Interviewer: The target is a PEP-CTERM protein-sorting domain-containing protein from Haliscomenobacter, possibly just one domain of it.

Its sequence: MLYHYPFPSKLKWMSHAFQRGYQFLDEGGQYMGKMQFSTFGKKIQSELNGVVVNFKLQGVFIHKVLISDENEEELGNIQLRLFGKSTIYLNSGEVYFWKRKNIFNTRWQIIRDLPNTDDDPISIEYQYLYRFVQESGEIELLEESSQSELITLIGFFLGMYFVRQRRKQG

The starting binder, a 75-residue helical minibinder: DEEEDEVILYQLRGAIRYLEEVIAELIEEGEEEYKELIEGYRRLLEFLKNNPSREEIKELAEMDIDEAIDYVREQ

Predicted starting complex, target first:
């Protein structure tokens, strides 16, 4: 976390014109980070506001994603589900859900799992726009967290993972 | 606009595949337990397969899934 450059509550993102990757910008267009899928899409490298997060898809019929830092030390894992919500287990002890908001997957959310409550707060909202084979959108952080960069990258990865899965079958 | 038509068709195809997969998974997990949810998703799936208008697709994109099910029940 960078104390001299506070993490904004709103980001823009877009796909690279000639690469298998995405970049993140603040509202003023300043570079904030990137995410890059490997050639076969099983390893994903990302960075946001100086925080490095890597994802590794496990198995042929993938049900689990490993989350690691720049030194390949485990930060948590994701249990993937097509129906309902996917669960994000962080080694810090925190649990989040990823949930598709509409049937087109043009909006999705990260939701924080709070014990002892029926109303889990929406932590981050994502918007996906597709135009001329160009992908872009916005990210809005609705909660402050010391792990905002990590959680933001996880929600973005899951959104892109599911979008890319639908492309393969179509 | 040809660009908008291509975007709409892409989104429609993706949503249809999603609903088919979710319905199949719900049936395998417990058809009786998820009976009402399966019926809602089937209704939404049938609506999408019957060539909804551009306006209907744009309205559905602004709804969550529960709202979308209610919307198609009123149509």
């Amino acid at each position: 976390m960078l104390y001299h450059y506070p993490f904004p509550s709103k980001l823009k993102w877009m796909s690279h014109a000639f690469q298998r990757g995405y970049q993140f910008l603040d509202e003023g267009g300043q570079y904030m980070g990137k995410m890059q899928f490997s050639t076969f899409g099983k390893k994903i490298q990302s960075e946001l506001n100086g925080v490095v997060v890597n994802f590794k898809l496990q198995g042929v019929f993938i049900h689990k994603v490993l989350i690691s830092d720049e030194n390949e030390e485990e930060l948590g894992n994701i249990q993937l589900r097509l129906f309902g919500k996917s669960t994000i287990y962080l080694n810090s002890g925190e649990v989040y859900f990823w949930k598709r908001k509409n049937i087109f997957n043009t909006r999705w959310q990260i939701i924080r799992d709070l014990p002892n409550t029926d109303d889990d707060p929406i932590s981050i909202e994502y918007q996906y726009l597709y135009r001329f084979v160009q992908e872009s959108g916005e990210i809005e952080l609705l909660e402050e967290s010391s792990q905002s960069e990590l959680i933001t990258l996880i929600g973005f990865f899951l959104g892109m993972y599911f979008v890319r899965q639908r492309r393969k079958q179509g | 606009d040809e660009e908008e038509d291509e975007v709409i068709l892409y989104q429609l195809r993706g949503a249809i595949r999603y609903l088919e997969e979710v319905i199949a998974e719900l049936i395998e997990e417990g058809e009786e337990e998820y009976k009402e949810l399966i019926e809602g998703y089937r209704r939404l799936l049938e609506f999408l397969k019957n060539n909804p208008s551009r306006e209907e697709i744009k309205e559905l994109a602004e709804m969550d899934i529960d709202e979308a099910i209610d919307y198609v029940r009123e149509q």

Where do they meet?

Designer: Mostly on target loops, where L82, F83, I103, F104 and Y130 offer hydrophobic surface among arginines such as R81, R100 and R166. Every structure and outcome here comes from computation, not measurement.

Interviewer: Gain, loss or no change from the binder mutations Q11V and I57W together?

Designer: A predicted loss. Q11 in helix 1 and I57 in helix 3 both rest against the target's F104. The mutant has no reliable placement, so I can't blame either mutation alone.

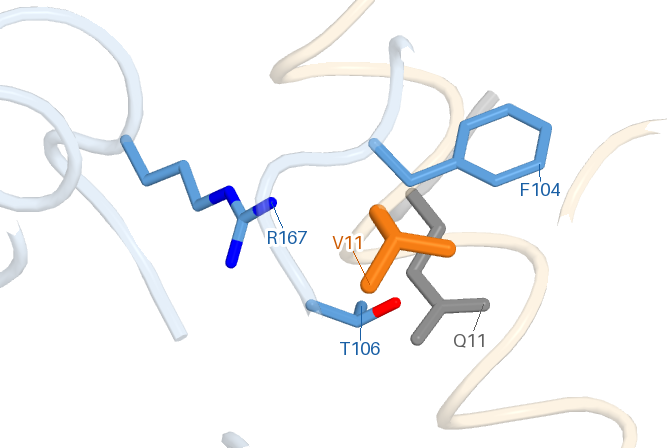
Q11V near target F104, T106 and R167, with the old side chain gray, the new orange and target residues blue. These views use one predicted model apiece and draw its polar contacts as dashes; the text follows the consensus of the predictions, so the two can differ.

Interviewer: Does Y18L make a better or a worse binder?

Designer: A worse one, by prediction. Y18 in helix 1 lies against target L82 and R100, and with leucine the docking becomes uncertain. The longer, flat ring may be needed to span them.

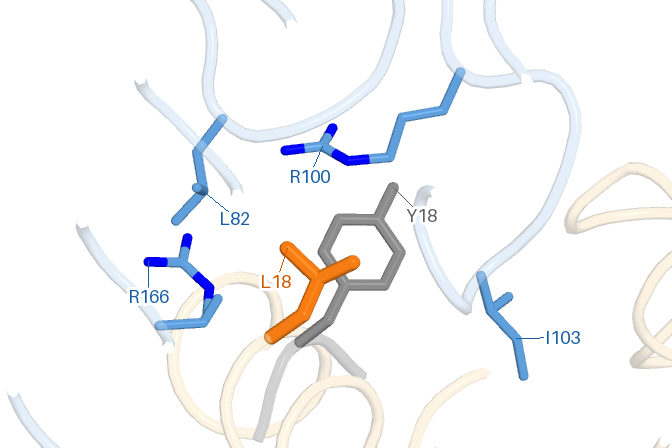
Y18L with target L82, R100, I103 and R166.

Interviewer: Y10I: good idea or bad for binding?

Designer: Neither; predicted binding holds steady. Isoleucine keeps this helix 1 contact with target Y130 but loses the hydrogen bond to R167, which therefore seems dispensable.

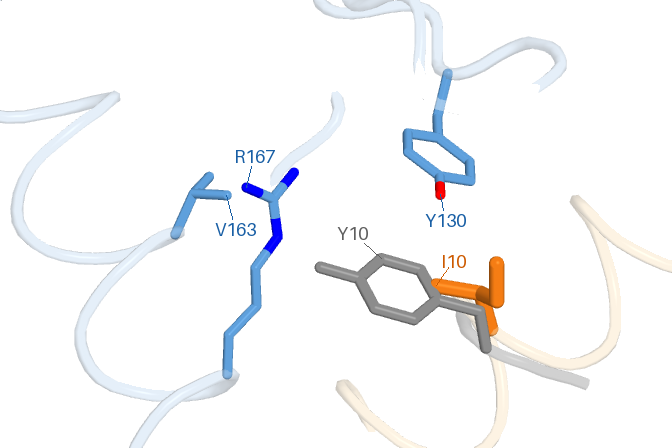
Y10I with target Y130, V163 and R167.

Interviewer: Would you expect L12R with E25I to loosen the hold?

Designer: No, the modelled hold is about the same. Both sit in helix 1. Position 12 only grazes target F104 either way. I25 adds L82 to the existing F83 contact, while binder E21 loses its salt bridge to R166. The starting sequence remains our working design.

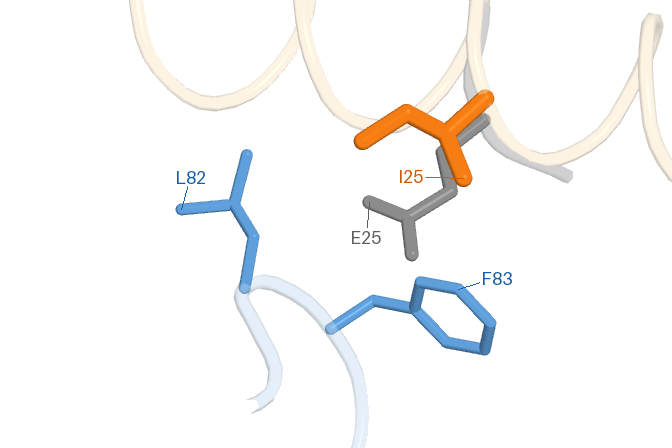
E25I with target L82 and F83.

Interviewer: Weaker or stronger with L60S?

Designer: Predicted weaker. L60 in helix 3 leans on target F104, and the serine mutant finds no convincing position. A small polar side chain probably leaves that ring poorly covered.

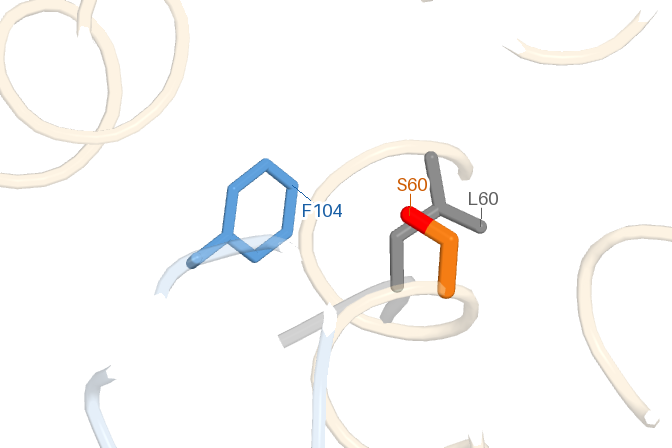
L60S with target F104.

Interviewer: Is the Q11M mutant stronger or weaker than the working design?

Designer: Stronger, as modelled, so we keep it. Methionine meets target F104 as glutamine does, though binder E3 stops resting on R131. A flexible, nonpolar chain plausibly suits the ring better than an amide.

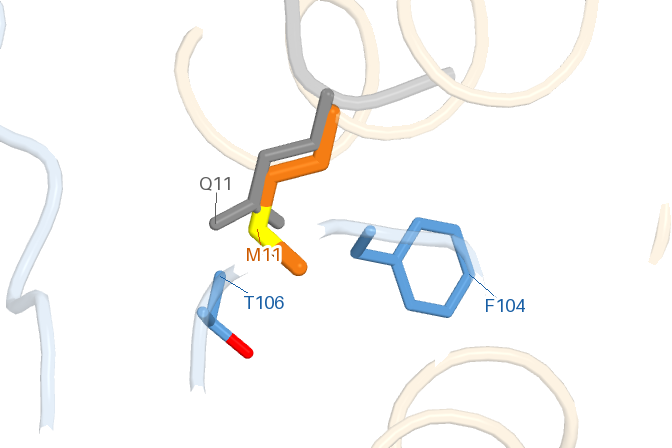
Q11M with target F104 and T106.

Interviewer: Any gain or loss from E6M?

Designer: No predicted change, so E6 stays. Glutamate here in helix 1 only brushes target F132. Methionine settles against it, but the added contact brings no clear benefit.

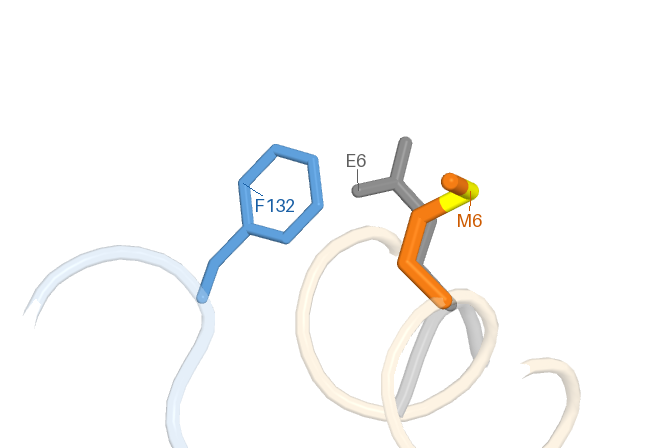
E6M with target F132.

Interviewer: Is the binder better or worse with E21K?

Designer: It's computed to be comparable. Reversing this helix 1 charge removes the salt bridge to target R166, leaving lysine skimming L82 and Q165. Binder E25 also comes off F83. That bridge appears optional.

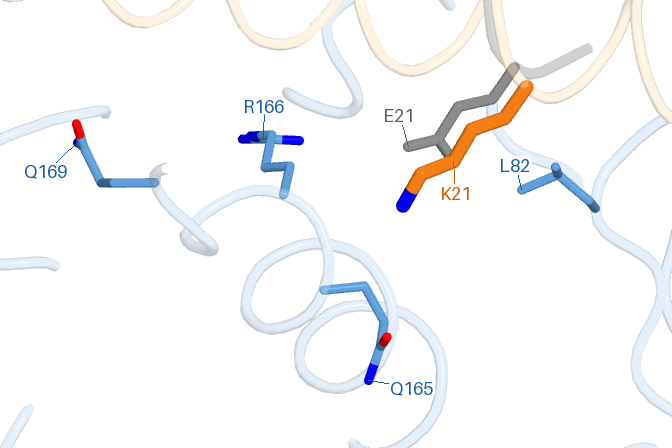
E21K with target L82, Q165, R166 and Q169.

Interviewer: Is E29D a good idea?

Designer: Yes, predicted affinity rises, and it joins the working design. By this stage E29, in helix 1, lies against target F83; aspartate instead forms a salt bridge with R81. Binder E25 trades its packing on F83 for hydrogen bonds to the L82 and F83 backbone, L37 reaches F83, and Y18 loses its packing on L82. The shorter acid may help this loop seat.

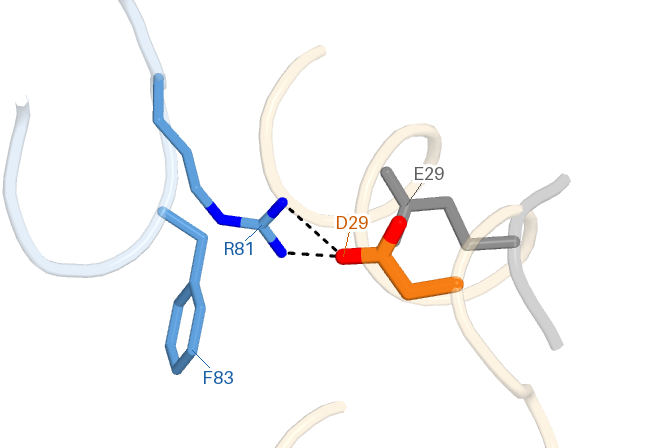
E29D with target R81 and F83.

Interviewer: Would L19A with A61D loosen the hold?

Designer: No, the pair is expected to tighten it, and both carry forward. Position 19 in helix 1 has no consistent target contact either way. In helix 3, A61 already touches target F104 and makes a backbone hydrogen bond with N102. Aspartate keeps those, hydrogen-bonds to N102 and T106, rests on T106, and adds a backbone hydrogen bond with R107.

Elsewhere, binder Y18 gains L82 and I103, and Y10 settles on R167, while E25 lets go of L82 and L48 of I103. The polar network is a plausible cause, but neither mutation appears alone.

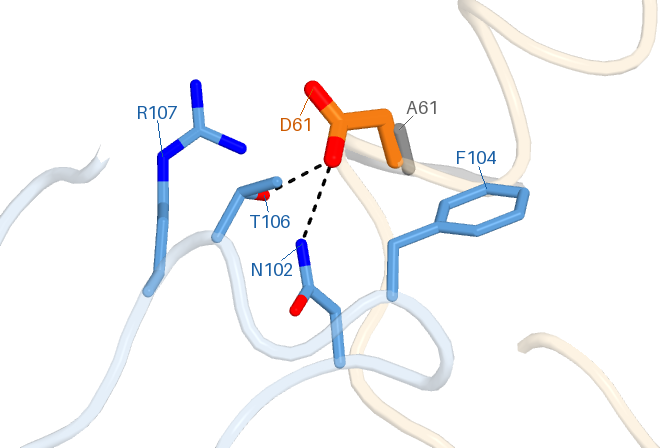
A61D with target N102, F104, T106 and R107.

Interviewer: E21D: weaker or stronger?

Designer: Neither, in the prediction, so E21 stays. The shorter acid gives up target R166 and lies against L82, while binder R17 picks up Q169. Again the salt bridge seems expendable.

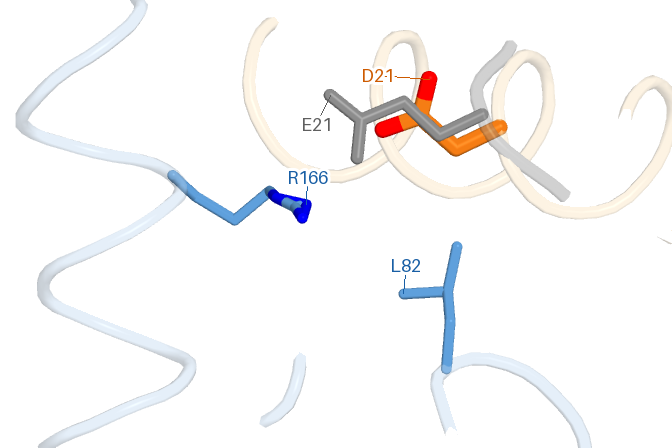
E21D with target L82 and R166.

Interviewer: How does V7I compare with the working design?

Designer: About on par, as computed, and valine stays. V7 in helix 1 touches target Y130, R131 and F132. Isoleucine retains the first two, and its extra carbon offers no evident advantage.

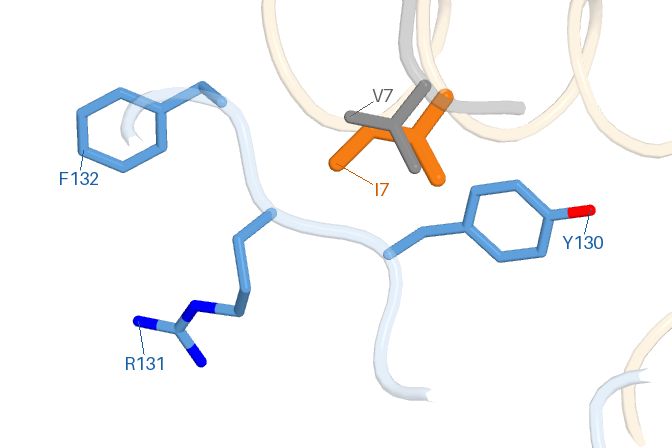
V7I with target Y130, R131 and F132.

Interviewer: Gain or loss from M11F?

Designer: A large predicted loss. Phenylalanine keeps methionine's contacts with target F104 and Y130 and adds T106 and Y128. But binder E6 loses F132, V7 loses R131, and Y18 loses its hydrogen bond to the L82 backbone. I infer that the rigid ring displaces helix 1, despite touching more.

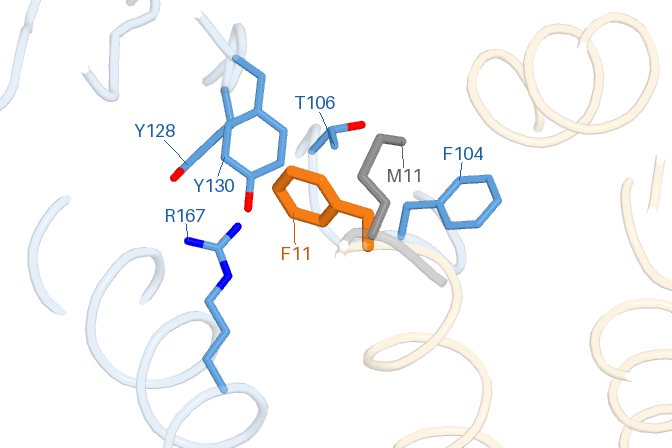
M11F with target F104, T106, Y128, Y130 and R167.

Interviewer: Does L37P leave us a better or a worse binder?

Designer: A better one, in the model, and we adopt it. Both residues touch target F83 from helix 2. Binder E25 gains a salt bridge to R81 and regains its packing and backbone hydrogen bond with L82, while V7 loses R131. Proline often disrupts helices, but here its constraint may adjust the fit around F83.

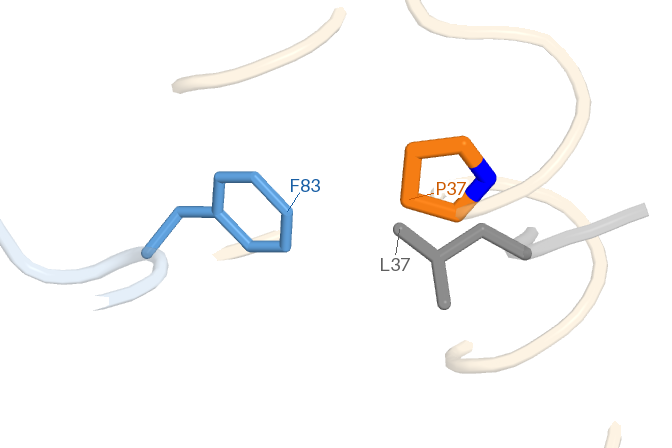
L37P with target F83.

Interviewer: Y18E with E21A: good idea or bad?

Designer: Bad; predicted binding drops. Y18 contacts target L82, R100, I103 and R166 and hydrogen-bonds to the L82 backbone. Glutamate forms salt bridges with R100 and R166 but abandons L82 and I103. A21 loses the R166 bridge and hardly reaches L82, while binder R17 gains a hydrogen bond to the R166 backbone. Since position 21 tolerates other changes and Y18L also suffers, I suspect the missing tyrosine, though this pair can't prove it.

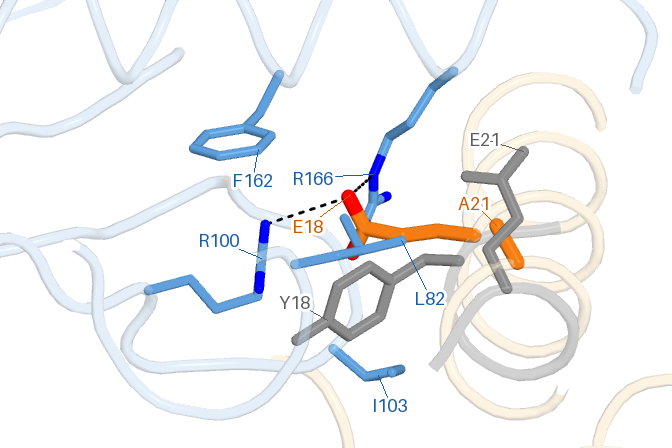
Y18E and E21A with target L82, R100, I103, F162 and R166.

Interviewer: Which design comes out best?

Designer: The one carrying Q11M, L19A, E29D, L37P and A61D. It is predicted to be far better than the start, with a confidently modelled interface.

Its sequence: DEEEDEVILYMLRGAIRYAEEVIAELIEDGEEEYKEPIEGYRRLLEFLKNNPSREEIKELDEMDIDEAIDYVREQ

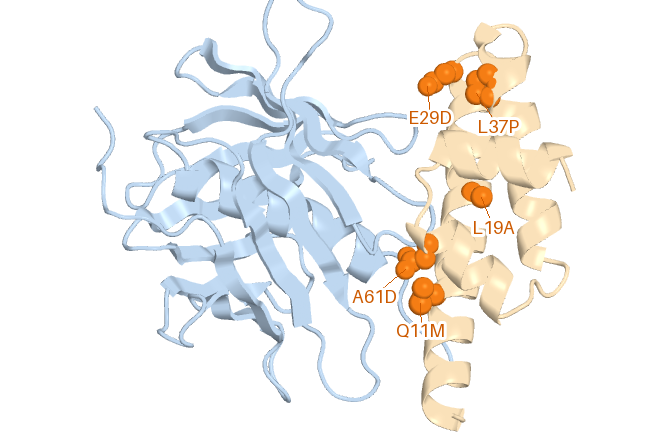
The final complex, target pale blue and binder pale orange, with side chains that differ from the start as orange spheres.

Interviewer: What does this target want from a binder?

Designer: The predictions favor nonpolar cover for two target patches. Around I103 and F104, that means flexible methionine at binder position 11 and leucine at 60, alongside A15, I57 and I65. Around L82 and F83, it means tyrosine at 18 and proline at 37, alongside V22 and L26.

They also favor short acids beside polar partners: D29 for target R81 and, less certainly, D61 for N102 and T106. Binder positions 6, 7, 10 and 21 tolerate the substitutions tried. Avoid phenylalanine at 11, serine at 60 and trading away the ring at 18, and don't assume that extra contacts or salt bridges mean tighter predicted binding.